Design review of an antibody Fv against Bombyx mori TDRD12

Target sequence, from the putative ATP-dependent RNA helicase TDRD12: LSKPKICWSQNKNTVKLKILIAGIEDYKLKIEDRAVAFSANHCDVEYGFKLELYGVVDVNKSRHSNKGQYVLVTMTKLMCRNWLALT

Starting Fv: VH: QVQLVQSGAEVKKPGASVKVSCKAFGYTFTGYFMHWVRQAPGQGLEWVGWINPNSGYTKYAQKFQGRVTMTRDTSISTAYMELSRLRSDDTAVYYCARWDEDWDFGAFDIWGQGTMVTVSS VL: DIQMTQSPSSVSASVGDRVTIACRASQDISSYLNWYQQRPGKAPQLLIYAASSLQSGVPSRFSGSGSGTDFTLTINSLQPEDFATYYCQQYDSFPYTFGGGTKLEIK

Folding the sequences together gives this model.
Amino acid sequence: LSKPKICWSQNKNTVKLKILIAGIEDYKLKIEDRAVAFSANHCDVEYGFKLELYGVVDVNKSRHSNKGQYVLVTMTKLMCRNWLALT
Amino acid sequence: QVQLVQSGAEVKKPGASVKVSCKAFGYTFTGYFMHWVRQAPGQGLEWVGWINPNSGYTKYAQKFQGRVTMTRDTSISTAYMELSRLRSDDTAVYYCARWDEDWDFGAFDIWGQGTMVTVSS
Amino acid sequence: DIQMTQSPSSVSASVGDRVTIACRASQDISSYLNWYQQRPGKAPQLLIYAASSLQSGVPSRFSGSGSGTDFTLTINSLQPEDFATYYCQQYDSFPYTFGGGTKLEIK
Repeated sequence: LSKPKICWSQNKNTVKLKILIAGIEDYKLKIEDRAVAFSANHCDVEYGFKLELYGVVDVNKSRHSNKGQYVLVTMTKLMCRNWLALT
Repeated sequence: QVQLVQSGAEVKKPGASVKVSCKAFGYTFTGYFMHWVRQAPGQGLEWVGWINPNSGYTKYAQKFQGRVTMTRDTSISTAYMELSRLRSDDTAVYYCARWDEDWDFGAFDIWGQGTMVTVSS
Repeated sequence: DIQMTQSPSSVSASVGDRVTIACRASQDISSYLNWYQQRPGKAPQLLIYAASSLQSGVPSRFSGSGSGTDFTLTINSLQPEDFATYYCQQYDSFPYTFGGGTKLEIK
């Protein structure tokens, strides 16, 4: 199972995660209180990962979308403070 | 100076193919995805597809899948769009446009001048 | 696919007027919306990105606002060179889609 390249950023309210797979057609993404899981089959490669997050997120105020050049995951923090790391 | 210069107007018959070129100046060609957008006379803008000039990877809008091919030649900083089995409703101005993105905010910041493709019997 | 609905489809106004153009997305697109200006016979040009950020070199009489599903382009003190068609474009979700355009005619 291949692990896609990821990068991330934050402000006090949100954490944004880029999953750097361009042109993806289908993927599965699950956001939990303290975890995010990703899987996809793209160009005959199976991708997947699960990250255990540094902090707690509000699942109902979190979203994801295929932005073309990457999948963007936007997670709303439950506590409005900077995380020391993604995980 | 950053610009995109496209090949000249084309007149084609139904069933033919057309290949439009788009030469990039003043920036690192392989650093930005190149998109193609078309505009039928008197109509709005319609996305056709993209190419990553670095890898050659392409993605096309569903309605063009199977009829469009996007390529590039990095040695001359030029992108190409070829559309086959032309129909009269393919008559449009075809634009190349550079997608520039700062982390998660992007836009088509540079457009070619457009190439008119007329398909008539 | 996300549908982008622009209104009005056309508007006539006088030099010096304030004009407002609306763009509505069929689903929440956050602030992932751009505005382009297309003068007759010319390619589109980027005007506003990220819903409200003015592209370099664009006059300050242009402004954008909104987030979620409802967005607005405003032109204060309309000038003769603003005679053009304006398009919104979303890039929250692939494929990228454009609004149908708003043609601004100057009396």

The site centers on the target strand and loop from R63 to Y70. The starting VL binds along target R63 to K67, largely through backbone hydrogen bonds. VH covers target G68 to Y70 and the loop bearing A22, G23 and E25, while VH W103 lies against the target strand residues C7, W8, S9, K16 and K18. Salt bridges join VH K59 to target E25, VH D104 to target K16, and VL D92 to target R63.

Numbering runs sequentially along each chain and follows no antibody scheme. All structures and effects on binding described here are computed, not measured. Each variant is built on the best design so far, called the template.

The first variant combines VH F33Y and VH S55Y. F33, in CDR-H1, rests against target A22 and Q69, while S55, in CDR-H2, has no stable contact. Of the two designs, the template is predicted to be the better binder, by a slight margin, and it stays. VH Y33 keeps only target Q69, and VH Y55 finds no partner. This pair alone cannot show which mutation is responsible.

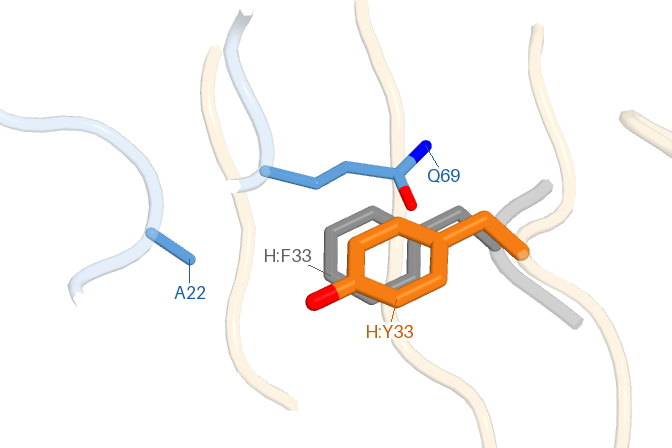
VH F33Y beside target A22 and Q69, with the old side chain in gray, the new one in orange and target residues in blue. In every panel, a dashed line is a polar contact in that particular model; the text follows the consensus of the predictions, so the two can differ.

VL Y91F removes the hydroxyl from a CDR-L3 residue whose backbone hydrogen-bonds to target K67. Following this mutation, the target is expected to be bound about as well as by the template, which is retained. The bond survives, as it needs no hydroxyl. VL D28 loses its bond to target R63 and VL Y32 leaves target K67 and L72, at no evident cost.

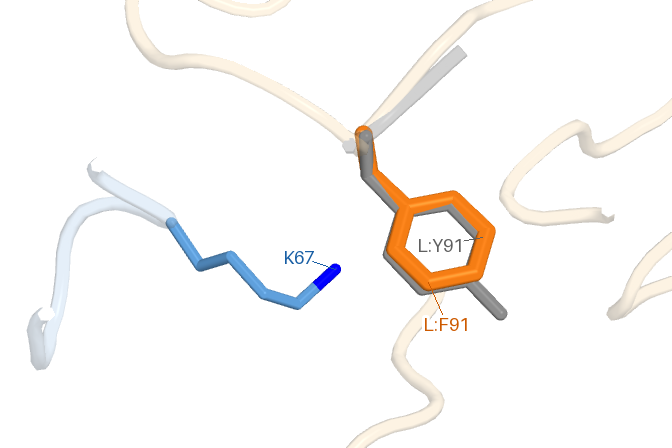
VL Y91F with target K67.

VH F33Y is next made alone, on the ring that touches target A22 and Q69. Its modelled binding is stronger than the template's, and it becomes the template. VH Y33 again contacts only target Q69, but VH Y57 now settles against target A22, which may explain the gain. By comparison, VH S55Y appears to be the liability in the earlier pair, though its contacts do not show why.

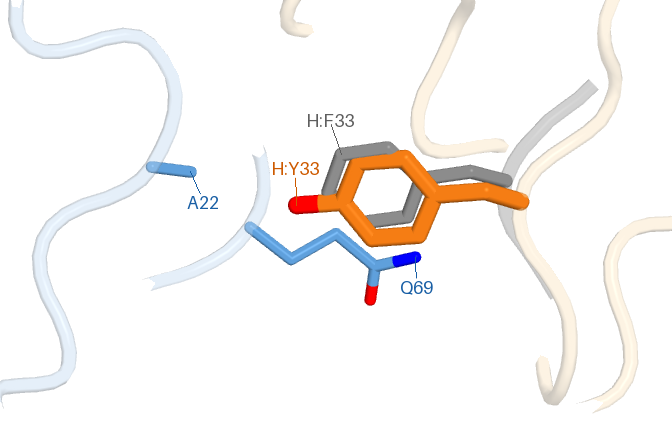
VH F33Y with target A22 and Q69.

VL S30Y enlarges a CDR-L1 serine that only grazes target R63. The variant shows essentially unchanged predicted binding and is not kept. The tyrosine does lie against target R63, but VL D28 loses its hydrogen bond to that arginine. Packing also grows around VH Y33 and D104 and shrinks around VH K59, so the changes may cancel.

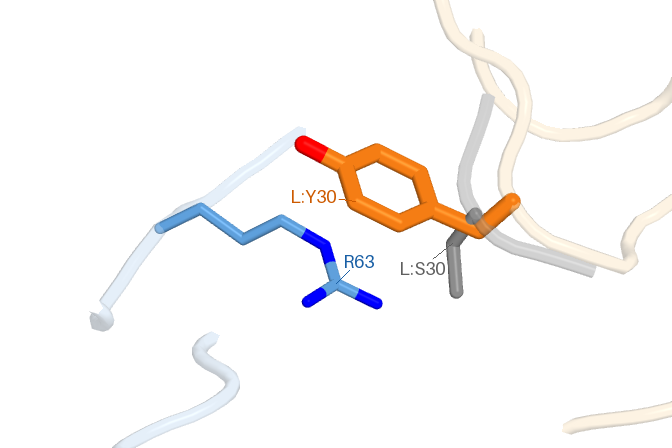
VL S30Y with target R63.

VL Y91F returns, now alongside VH Y33, at the residue whose backbone binds target K67. No real effect on affinity is expected, and the template stands. The backbone bond persists and nothing else shifts, again suggesting that the hydroxyl is dispensable.

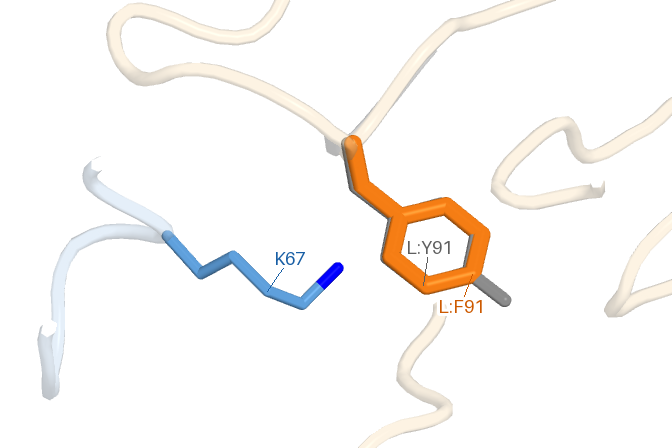
VL Y91F next to target K67.

VH G106A adds a methyl group to a CDR-H3 glycine with no lasting target contact. Between template and variant, neither is the clearly better predicted binder, so glycine stays. The alanine makes no contact either. VH W103 gains target L17 and L72, and VL D92 gains a backbone bond to target K67, while VH W50 and K59 lose packing on the target loop around G23. This looks like an even trade.

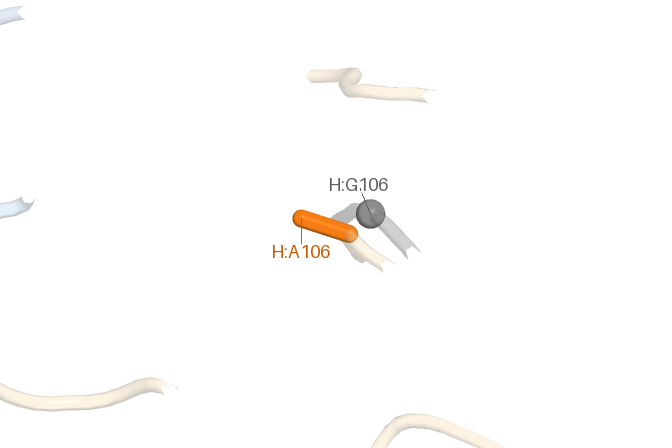
VH G106A, with no target residue near enough to draw.

VH N52S shortens a CDR-H2 residue that also lacks a steady partner. After this change, the target should be bound about as well as before, according to the model, and the mutation is dropped. The serine engages nothing and the other contacts hold, which probably explains the tolerance.

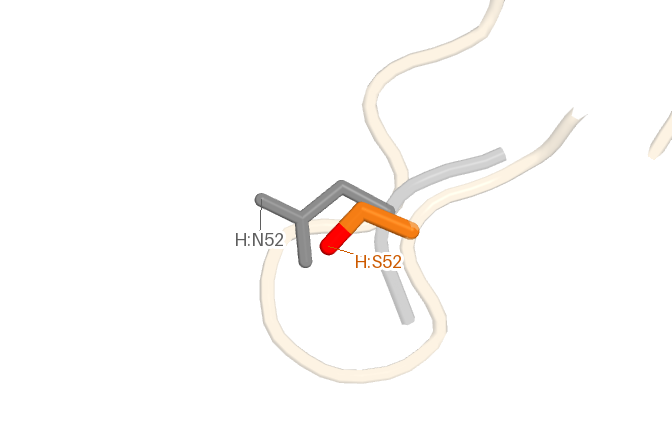
VH N52S, with no target residue close enough to be shown.

VL S93T alters a CDR-L3 serine that brushes target S65 and N66. Computed binding is slightly stronger than the template's, so VL T93 is carried forward with VH Y33. Threonine touches the same residues just as lightly, leaving the gain unexplained by contacts. Its branched side chain may steady the loop.

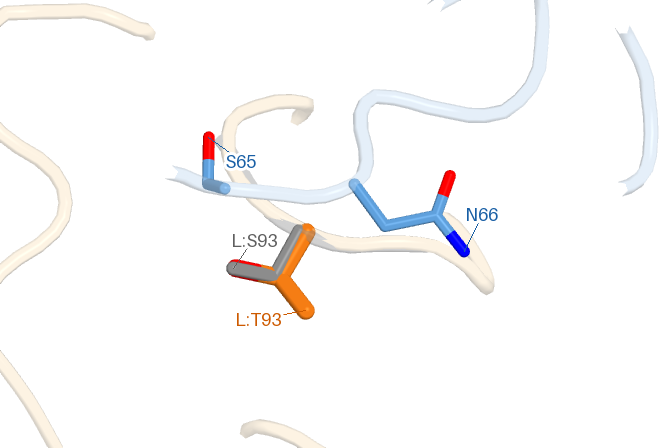
VL S93T with target S65 and N66.

VH Y57W is paired with VL T93S. The tyrosine sits against target A22, and the threonine skims target S65 and N66. The variant shows reduced predicted binding and is set aside. VH W57 holds no stable contact, VH K59 loses its packing on target G23, and VL S93 keeps the same faint touch. A looser hold on the target loop is a plausible cause, though the return to serine may contribute.

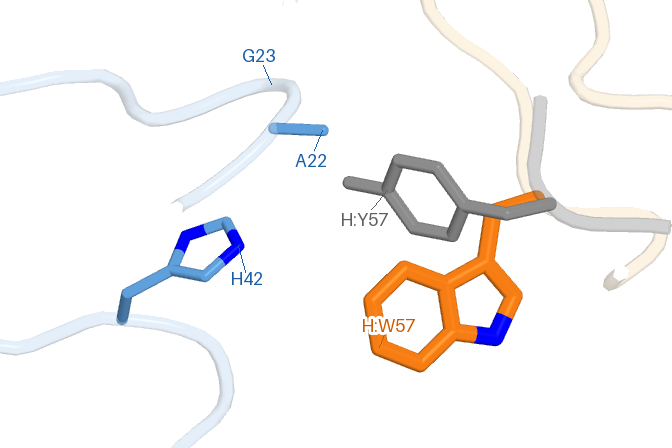
VH Y57W with target A22, G23 and H42.

VH N54D, at a CDR-H2 position without steady contact, is also paired with VL T93S, beside target S65 and N66. The expected effect on affinity is negligible, and the template remains. VH D54 stays unengaged and VL S93 remains marginal. Unless the mutations offset each other, serine costs little here, which points toward VH Y57W as the larger problem in the preceding variant.

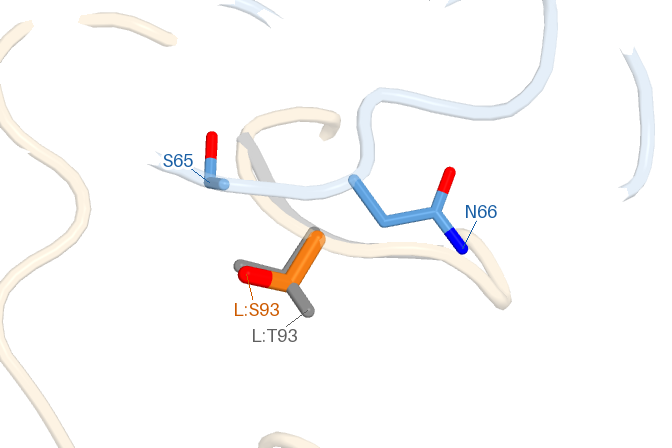
VL T93S with target S65 and N66.

VH Y33W and VL T93W replace the tyrosine lying on target Q69 and the threonine grazing target S65 and N66. Of the two designs, the variant is the better predicted binder, and both tryptophans enter the template. VH W33 spans target A22 and Q69, while VL W93 lies against target S65 and N66 and reaches Y27. VL Y91 gains packing on target K67, and VL F94 gives up its packing on target N66. The broad indole rings probably cover surface that smaller residues leave open, but their contributions cannot be separated.

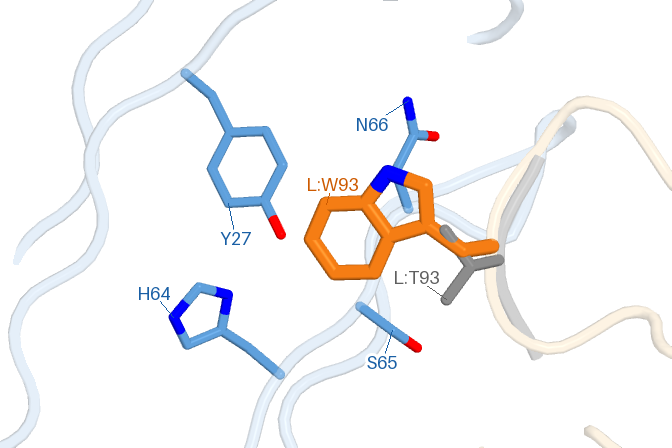
VL T93W with target Y27, H64, S65 and N66.

VH W33Y, VL A50E and VL W93S come together. VH W33 covers target A22 and Q69, VL W93 covers target Y27, S65 and N66, and VL A50, in CDR-L2, has no regular contact. Following these mutations, the target is predicted to be bound far worse than by the template, which is kept. VH Y33 loses target A22, VL S93 loses target Y27 and scarcely meets the strand, and VL E50 finds no partner. VH Y57 also loses a hydrogen bond to the target A22 backbone, although VH E101 gains one to target Q69. Lost aromatic packing and an unpaired charge may both matter.

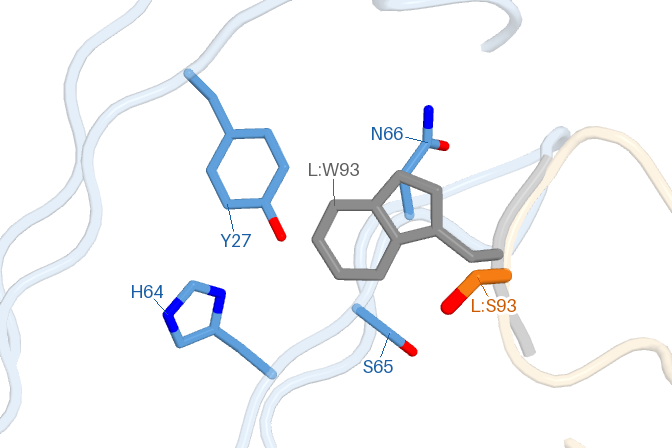
VL W93S with target Y27, H64, S65 and N66.

VL Y91E and VL W93F change the tyrosine that bonds to and leans on target K67, and the tryptophan on target Y27, S65 and N66. Modelled binding is on par with the template's, and neither mutation is adopted. VL E91 keeps the backbone bond and forms a salt bridge with target K67, while VL F93 reaches only target S65. Elsewhere, VH D104 gains a backbone bond to target K67 and VH E101 loses its bond to target Y70. The new charge pair may compensate for the smaller ring.

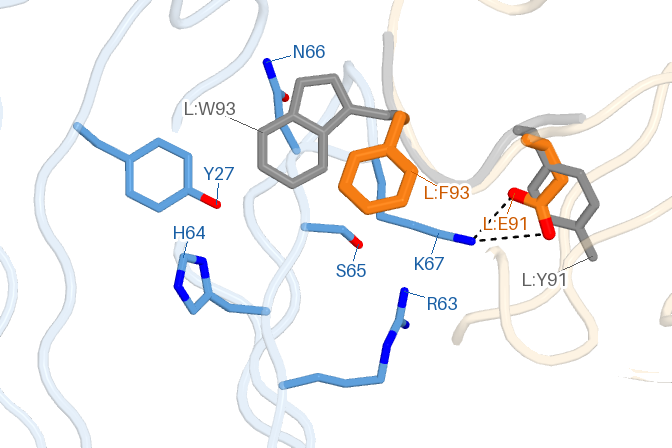
VL W93F and VL Y91E with target Y27 and R63 through K67.

VH W33Y and VL W93S are now combined with VL A50W, removing the indoles from target A22 and Q69 and from target Y27, S65 and N66, and enlarging the unengaged alanine. The variant shows reduced predicted binding, and the template stays. VH Y33 keeps both its partners this time, but VL S93 hardly touches the target and VL W50 makes no stable contact. Backbone bonds from VH W103 to target K18 and from VL D28 to target R63 disappear. The two shared mutations plausibly hurt both triple variants. Since these differ only at VL 50, glutamate seems less suitable there than tryptophan.

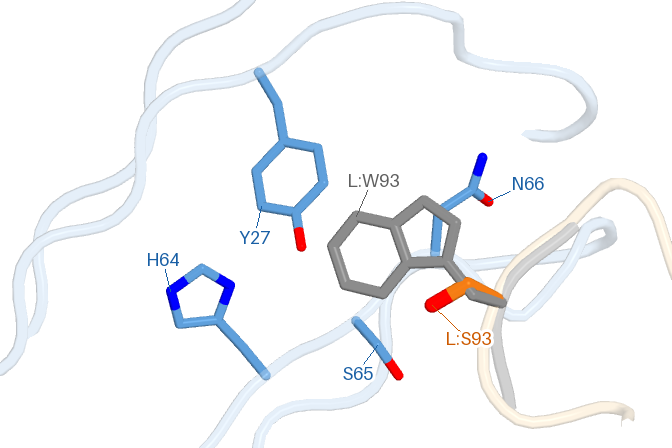
VL W93S beside target Y27, H64, S65 and N66.

The best design carries VH F33W and VL S93W relative to the start. It is predicted to bind far better than the starting Fv, and its interface is modelled with confidence.

Final sequence: VH: QVQLVQSGAEVKKPGASVKVSCKAFGYTFTGYWMHWVRQAPGQGLEWVGWINPNSGYTKYAQKFQGRVTMTRDTSISTAYMELSRLRSDDTAVYYCARWDEDWDFGAFDIWGQGTMVTVSS VL: DIQMTQSPSSVSASVGDRVTIACRASQDISSYLNWYQQRPGKAPQLLIYAASSLQSGVPSRFSGSGSGTDFTLTINSLQPEDFATYYCQQYDWFPYTFGGGTKLEIK

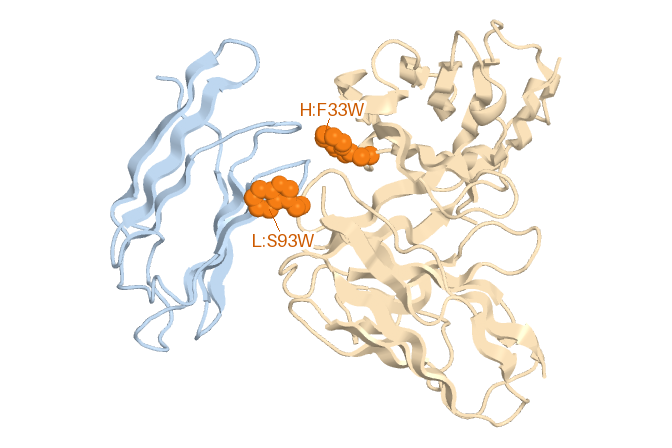
The final complex, with the target in pale blue, the Fv in pale orange, and the changed side chains VH W33 and VL W93 as orange spheres.

The predictions favor a binder that keeps VH W103 on the target strands, VH W50 on target G68 and Q69, VH E101 at target Y70, and the CDR-L3 hydrogen bonds along target S65 to K67. The best design also retains complementary charges, with VH K59, VH D104 and VL D92 facing target E25, K16 and R63, respectively. The importance of these features is inferred from their contacts.

Among the varied positions, the predictions favor large aromatics where the target is already within reach: tryptophan at VH 33, over target A22 and Q69, together with tryptophan at VL 93, over target Y27, S65 and N66. Tyrosine appears to suit VH 57, where it both packs and hydrogen-bonds at target A22. VL 91 is more permissive, accepting phenylalanine or, alongside VL F93, a glutamate that pairs with target K67.

The predictions argue against shrinking both new tryptophans together and, less directly, against VH W57, VH Y55 and VL E50. Mutations at VH 52, 54 and 106 and at VL 30 bring no predicted gain.